The surface this nanobody covers on ClpS, the ATP-dependent Clp protease adaptor from Planctomycetota, is made of an acidic loop and the helices beside it. Along those helices, valines and a phenylalanine sit among histidines and charged side chains.

The target sequence: MTTREPEIEHASSGSENATATATRPAPPRLDRLPPYKVLLHNDDVNEVGHVVASIVELTPLRKEEAFHRTVEAHETGVSLILVTHKERAELYRDQFRTKRLSVSIEPGE

The starting nanobody: QLQLVESGGGLVQAGGSMRLSCAASRNIIDYLMGWHRQAPGKQRELVAKIYDDLTYYADSVKGRFTISRDNTKNTVYLQMNSLKVEDTAVYYCAAPKNIGPKYYWGQGTQVTVSS

Structure prediction before any mutation:
Amino acid sequence: MTTREPEIEHASSGSENATATATRPAPPRLDRLPPYKVLLHNDDVNEVGHVVASIVELTPLRKEEAFHRTVEAHETGVSLILVTHKERAELYRDQFRTKRLSVSIEPGE
Amino acid sequence: QLQLVESGGGLVQAGGSMRLSCAASRNIIDYLMGWHRQAPGKQRELVAKIYDDLTYYADSVKGRFTISRDNTKNTVYLQMNSLKVEDTAVYYCAAPKNIGPKYYWGQGTQVTVSS
Repeated sequence: MTTREPEIEHASSGSENATATATRPAPPRLDRLPPYKVLLHNDDVNEVGHVVASIVELTPLRKEEAFHRTVEAHETGVSLILVTHKERAELYRDQFRTKRLSVSIEPGE
Repeated sequence: QLQLVESGGGLVQAGGSMRLSCAASRNIIDYLMGWHRQAPGKQRELVAKIYDDLTYYADSVKGRFTISRDNTKNTVYLQMNSLKVEDTAVYYCAAPKNIGPKYYWGQGTQVTVSS
């Protein structure tokens, strides 16, 4: 069994969760997971240096891009860090929570 | 309390250059420093920000304005080149300590670009 379907980026949960990588390839299921946004919110506790360092540590963003997302959150209240599938987005939210940063996730683009 | 004092504004012809300065009352090394501006009848808008070696510019000023800082003088600068009439505004220095809504603001300095 195995499956595959293209993904534009994203992709979450059903019964069998794919560990589907090392043992065998296949279909149908997982690639259909809806995309989830990972959103950084401003706060009046964390300093810019901590926010930038946390984004660089936890995500593939480089320091300059992390700074730009930090400025966006500061200026507008929220910044889109990235879009990914539900399970990874949930992991990001939990990882950012350990840094005492306010991150939420929501479905869609 | 951090106090910020802008200087360097004035009248300049379109196409010209001007440098604004923002003197801070104490060490600014750990602050996200920035410039905002407000044109008559418009809302205040971000112009540029600097933290450490990282900079951010509004699209309307990229390539024309440069933000810089001198930590030994506790001063932030805004070099404005290729000035346009639409750059006419009161320019404010700002210094939030964190990513939240609390700011220290200067009193502003007027920049007027004549055609």

All structures and binding effects here come from computation rather than measurement. Residues are numbered sequentially along each chain, not by an antibody scheme. Every mutation is made in the nanobody, and each mutant is built on and compared with the working design, the best one so far.

## Two changes in CDR2

Q: Does proline in place of Tyr51, with threonine in place of Leu54, sacrifice binding strength?

A: Yes, predicted strength falls sharply. In the starting design, Tyr51 rests against target Val48, Gly49 and Phe67, and Leu54 against target Lys63, Glu64 and Phe67. The mutant cannot be placed reliably, so there are no new contacts to read. Proline may distort the backbone and threonine offers less nonpolar surface, but neither can be blamed alone.

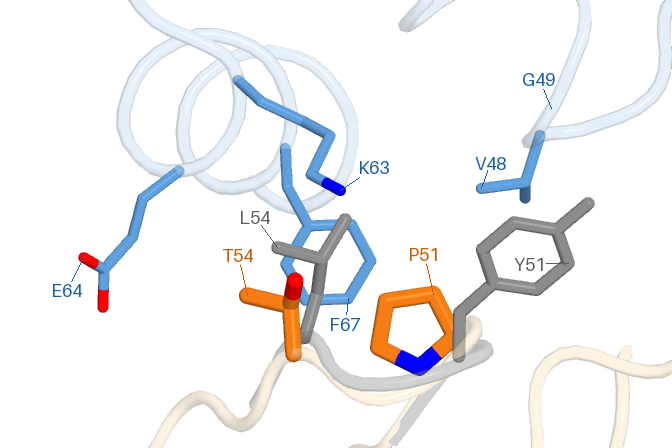
Proline in place of Tyr51 and threonine in place of Leu54, overlaid on the earlier pose, with old side chains gray, new ones orange, and target Val48, Gly49, Lys63, Glu64 and Phe67 blue. These views use one predicted model apiece and draw its polar contacts as dashes; some don't hold up in repeat predictions, and the text doesn't count them.

## Glycine at 98

Q: Does the mutant with glycine in place of Asn98 lose affinity for the target?

A: No, predicted affinity is preserved. Asn98, in CDR3, lies against target Asp44 and hydrogen-bonds to its backbone, whereas glycine only grazes target Asn46. The asparagine's contacts seem to be worth little. Ties are not carried forward, so the starting design stays.

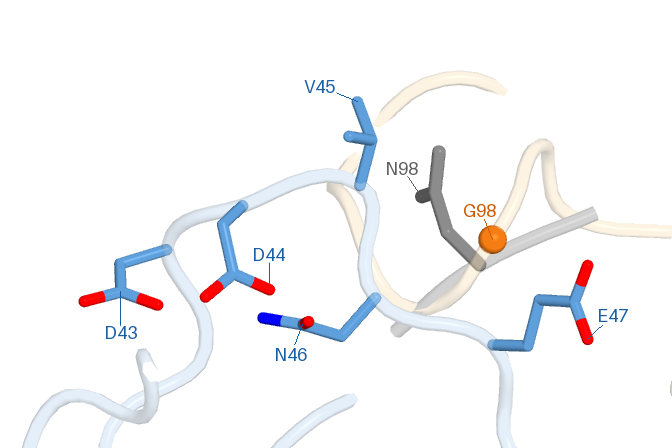
Glycine in place of Asn98, beside the target loop from Asp43 to Glu47.

## Phenylalanine at 51, glycine at 98

Q: Is phenylalanine in place of Tyr51, with glycine in place of Asn98, likely to hurt the interaction?

A: No, the modelled interaction stays about the same. Phenylalanine covers target Val48, Gly49 and Phe67 just as tyrosine does, suggesting that the hydroxyl is dispensable. Glycine gives up target Asp44 and finds no consistent partner.

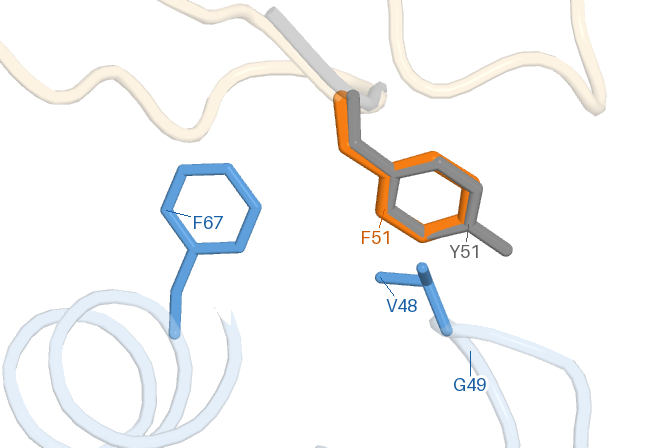
Phenylalanine in place of Tyr51, with target Val48, Gly49 and Phe67.

## Neighbors in CDR3

Q: Does leucine in place of Lys97, with glycine in place of Asn98, cost binding strength?

A: No, computed strength holds. Lys97 only brushes target Glu47, and leucine is similarly loose near target Asp43 and Asp44. Glycine again drops the bond to target Asp44, while nanobody Ile99 gains a backbone hydrogen bond with target Asp43.

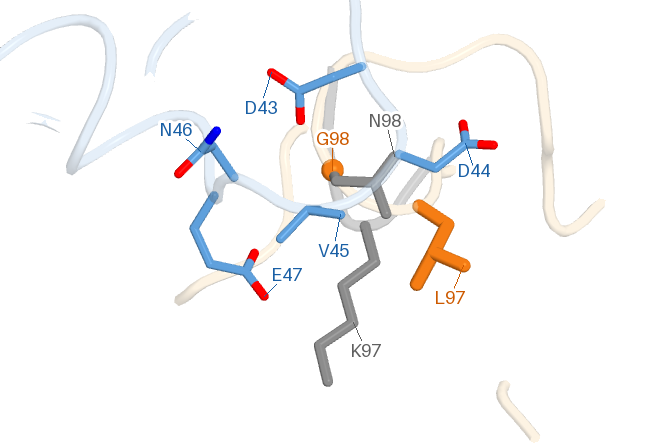
Leucine in place of Lys97 and glycine in place of Asn98, beside target Asp43 to Glu47.

## Tyrosine at 53

Q: Does the nanobody lose affinity with tyrosine in place of Asp53?

A: No, affinity is predicted to stay level. Either side chain at this CDR2 position merely skims target Lys63, which may be why trading a charge for a ring matters so little.

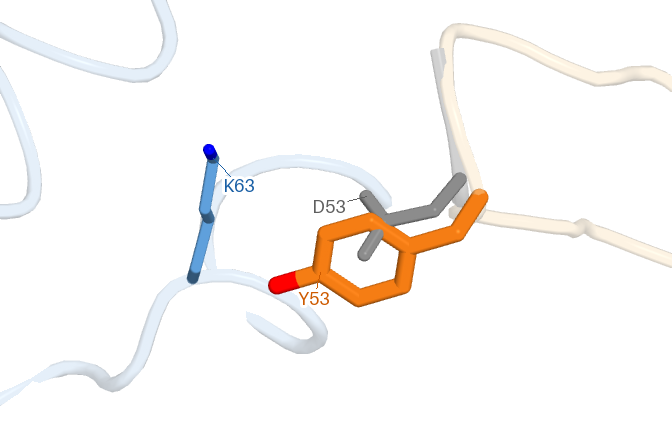
Tyrosine in place of Asp53, near target Lys63.

## Valine at 99

Q: Would valine in place of Ile99 hurt the interaction?

A: No, little change is predicted. Ile99 nestles against target Asn42, Asp43, Val48 and Val51, and its backbone bonds to target Asn46 and His74. Valine hardly reaches target Asp44. Nanobody Asn98 lets go of that residue, and nanobody Gly100 switches its backbone bond from target Asp43 to Asp44. The contacts do not explain why these losses are tolerated.

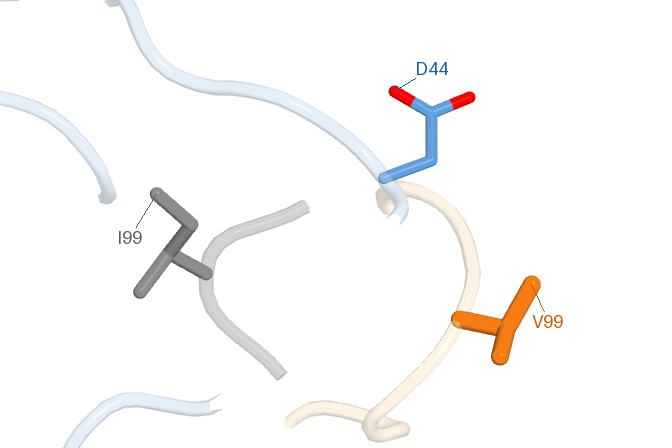
Valine in place of Ile99 near target Asp44, with the old nanobody overlaid on the new pose.

## Changes in CDR1 and CDR3

Q: Does tyrosine in place of Leu32, with leucine in place of Gly100, sacrifice strength?

A: No, predicted strength is preserved. In CDR1, tyrosine keeps leucine's contacts with target Val48 and Phe67, reaches Val71 and hydrogen-bonds to His74. In CDR3, Gly100's backbone bonds to target Asp43 and His74 disappear, and leucine makes no lasting contact. A gain may be cancelling a loss, though neither mutation is tested alone.

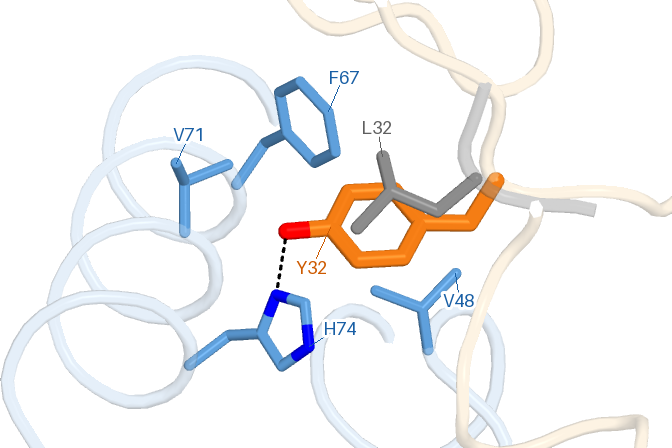
Tyrosine in place of Leu32, with target Val48, Phe67, Val71 and His74.

## Asparagine at 54

Q: Does the mutant with asparagine in place of Leu54 lose affinity?

A: Yes, predicted affinity drops. Leucine spans target Lys63, Glu64 and Phe67, but asparagine keeps only Glu64. Nanobody Tyr51 also leaves target Val48, and nanobody Thr55 loses its backbone bond to target His68. A polar amide is probably a poor match for a phenyl ring and the carbon stems of charged side chains.

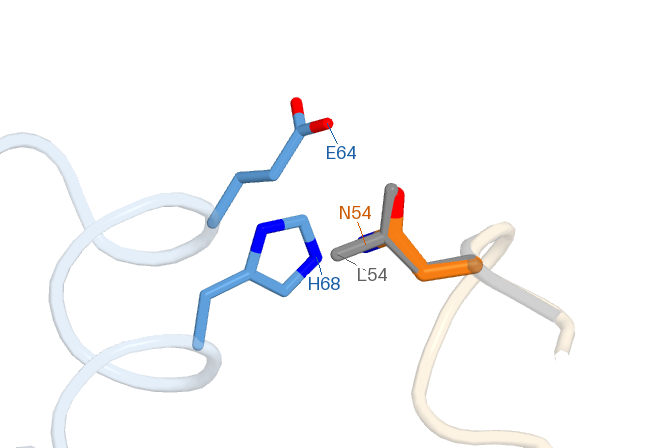
Asparagine in place of Leu54 near target Glu64 and His68, with the old nanobody overlaid on the new pose.

## Leucine at 56, tyrosine at 98

Q: Is leucine in place of Tyr56, with tyrosine in place of Asn98, likely to weaken the interaction?

A: No, it is expected to stay much the same. At 56, in CDR2, leucine retains target His68 and Val71 but loses Phe67. At 98, tyrosine extends the contact from target Asp44 through Glu47, and nanobody Lys97 gains a salt bridge to that glutamate. The two mutations may offset each other.

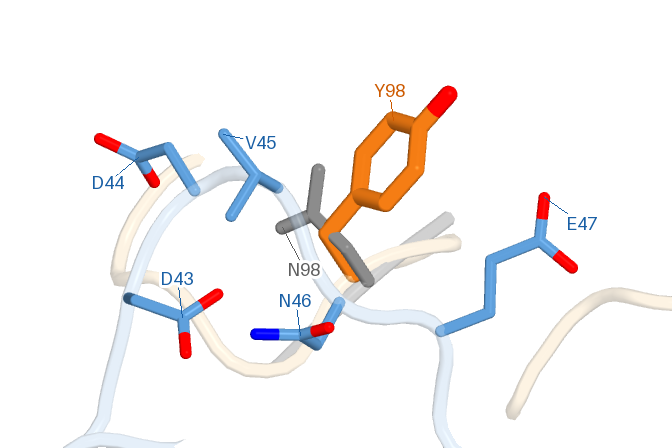
Tyrosine in place of Asn98, beside target Asp43 to Glu47.

## Histidine at 98

Q: Does histidine in place of Asn98 sacrifice binding strength?

A: No, predicted strength improves. Asparagine engages only target Asp44, while histidine lies along Asp44, Val45, Asn46 and Glu47. A flat ring spread over this loop seems to be worth more than the asparagine's hydrogen bond. His98 joins the working design.

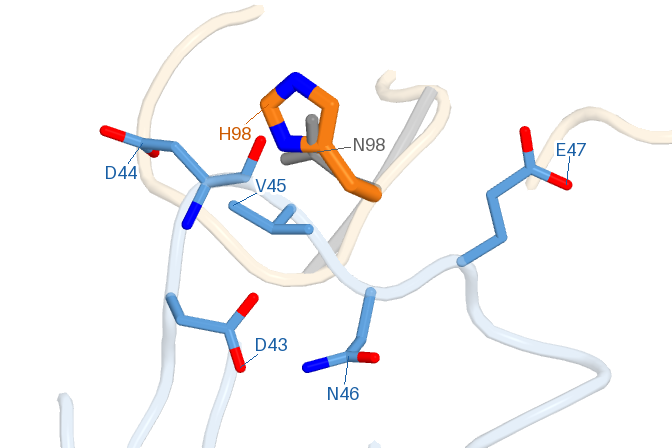
Histidine in place of Asn98, beside target Asp43 to Glu47.

## A different ring at 98

Q: Does the nanobody lose affinity with tyrosine in place of His98?

A: No, computed affinity is preserved. Tyrosine covers the same target stretch, Asp44 to Glu47, and nanobody Asp52 gains a salt bridge to target Lys63. Coverage by a ring, more than anything peculiar to histidine, appears to be what counts. His98 stays.

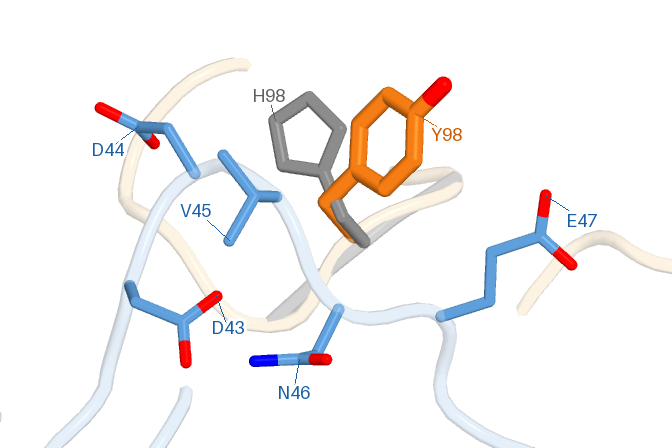
Tyrosine in place of His98, beside target Asp43 to Glu47.

## Arginine at 54

Q: Is arginine in place of Leu54 likely to hurt the interaction?

A: Yes, the predicted damage is large. Arginine abandons target Lys63, Glu64 and Phe67 to hydrogen-bond with His68, and the whole nanobody shifts. Its Leu32 loses target Val48 and Phe67, and its Leu46 loses target Glu75. New contacts, including a salt bridge from nanobody Asp30 to target Lys63, do not compensate. A long, charged side chain apparently cannot fill leucine's place.

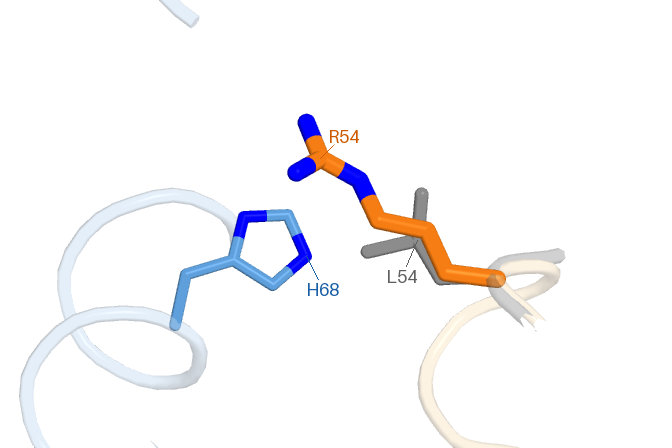
Arginine in place of Leu54 near target His68, with the old nanobody overlaid on the new pose.

## Valine at 56

Q: Does valine in place of Tyr56 cost binding strength?

A: Yes, modelled strength is lost. In the working design, Tyr56 leans on target His68 and Val71, whereas valine meets only Phe67. Nanobody Thr55 loses its backbone bond to target His68, and nanobody Lys49 parts from target Val71. Nanobody Asp30 also comes near the like-charged target Glu47. Valine may be too short to hold CDR2 along this helix.

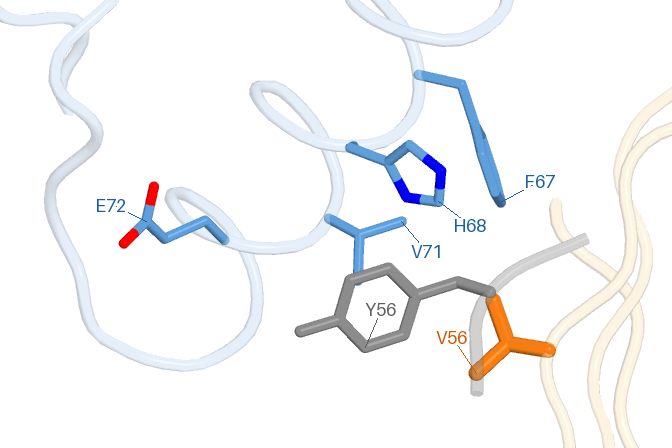
Valine in place of Tyr56, with target Phe67, His68, Val71 and Glu72.

## Glutamine at 103

Q: Does the mutant with glutamine in place of Tyr103 lose affinity?

A: No, it gains predicted affinity. Tyr103, in CDR3, presses against target His74 and hydrogen-bonds to both His74 and Glu75. Glutamine keeps only the His74 bond, but His36 in the nanobody framework now bonds to target Glu75. The slimmer side chain may let the framework settle against the helix. Gln103 joins His98 in the working design.

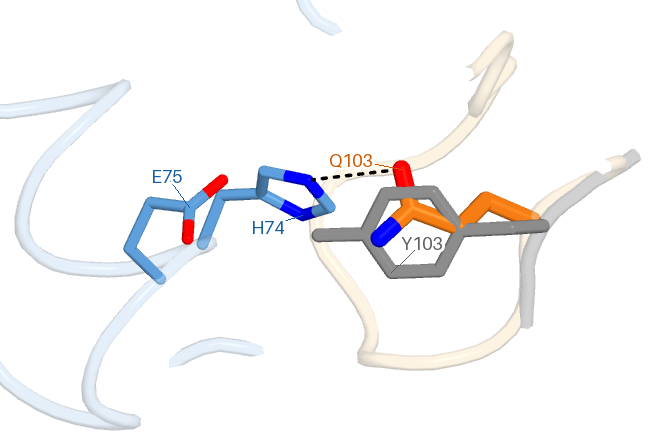
Glutamine in place of Tyr103, with target His74 and Glu75.

## Tyrosines at 97 and 98

Q: Would tyrosine in place of both Lys97 and His98 hurt the interaction?

A: No, the predicted interaction is about the same. Position 97 trades its salt bridge with target Glu47 for a hydrogen bond, and position 98 still covers target Asp44 to Glu47. Nanobody Gln103 loses its bond to target His74. A positive charge at 97 looks optional.

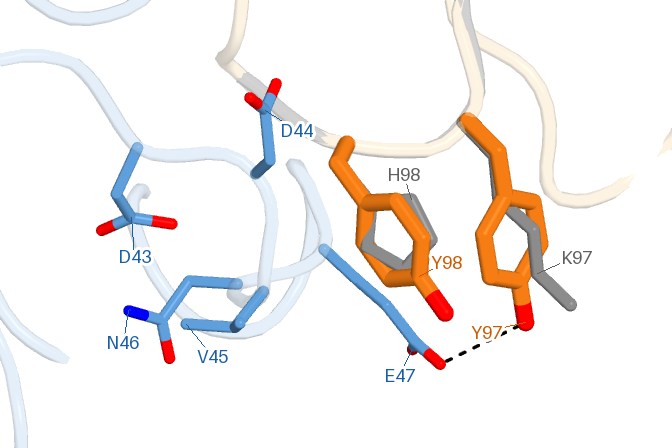
Tyrosines in place of Lys97 and His98, beside target Asp43 to Glu47.

## Valine at 54

Q: Does valine in place of Leu54 sacrifice strength?

A: No, computed strength is preserved. Valine keeps leucine's contacts with target Lys63, Glu64 and Phe67. Set beside asparagine and arginine, this suggests that the site needs a compact nonpolar side chain, with some latitude in length. Leu54 stays.

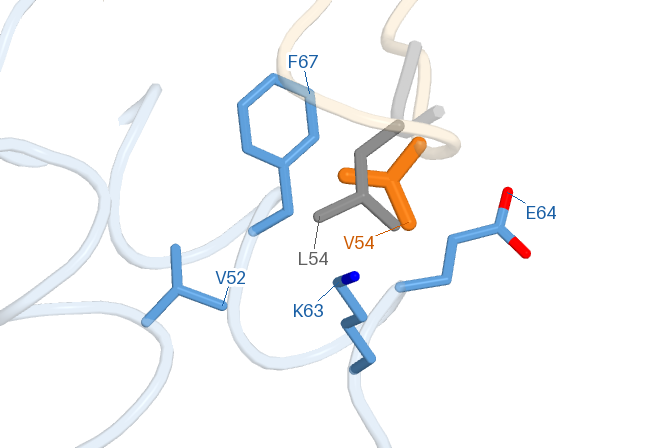
Valine in place of Leu54, with target Val52, Lys63, Glu64 and Phe67.

## Leucines at 51 and 97

Q: Does the mutant with leucine in place of both Tyr51 and Lys97 lose affinity?

A: No, predicted affinity rises. Leu51 keeps target Val48 and Phe67 while releasing Gly49. Leu97 still lies against target Glu47 without the salt bridge, and forms a backbone hydrogen bond with target Val48. Nanobody Leu32 gains target Val71, and nanobody Ile99 exchanges target Val48 for Ala73 and His74, although a salt bridge from nanobody Asp53 to target Lys63 is lost. A snugger overall fit may be responsible, but neither leucine can take the credit alone. Both are kept.

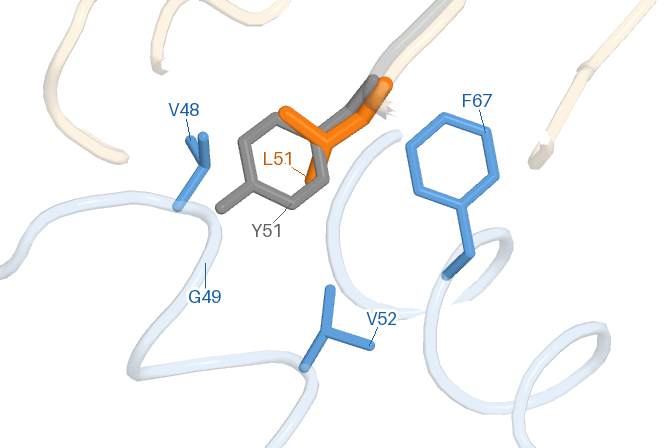
Leucine in place of Tyr51, with target Val48, Gly49, Val52 and Phe67.

## The resulting nanobody

The best design overall has leucine in place of Tyr51 and of Lys97, histidine in place of Asn98 and glutamine in place of Tyr103. Its predicted binding is far better than the starting design's, and its interface is modelled with confidence.

Its sequence: QLQLVESGGGLVQAGGSMRLSCAASRNIIDYLMGWHRQAPGKQRELVAKILDDLTYYADSVKGRFTISRDNTKNTVYLQMNSLKVEDTAVYYCAAPLHIGPKQYWGQGTQVTVSS

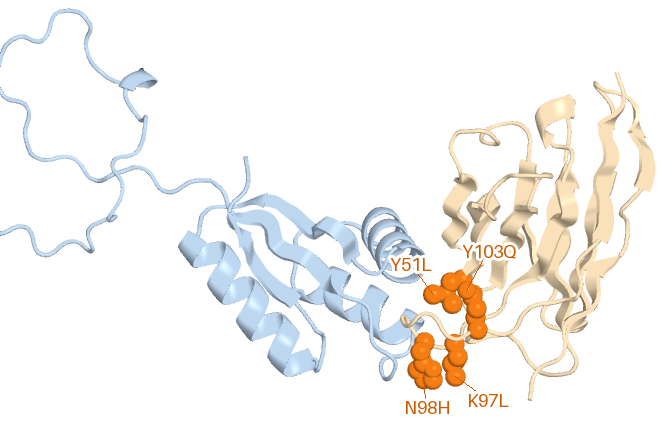
The whole final complex, with the target pale blue, the nanobody pale orange and the side chains that differ from the start as orange spheres.

## What ClpS wants from a binder

The predictions favor nonpolar cover over target Val48, Phe67 and Val71, supplied by nanobody positions 32, 51, 54 and 56. Leucine serves at 32 and 51, and 51 also accepts an aromatic ring. Position 54 prefers leucine or valine, while 56 appears to need enough reach to meet target His68 and Val71, as tyrosine does.

Along the target's acidic loop, the predictions favor a histidine or tyrosine ring at nanobody position 98, flanked by backbone hydrogen bonds from Leu97, Ile99 and Gly100. A matching positive charge at 97 seems unnecessary. Near target His74 and Glu75, they favor glutamine over tyrosine at 103, with the nanobody's His36 and Lys49 as polar partners for the glutamate.

The changes predicted to do harm all lie in CDR2. Avoid a polar amide or a long, charged side chain at 54, a side chain as short as valine at 56, and the pairing of proline at 51 with threonine at 54.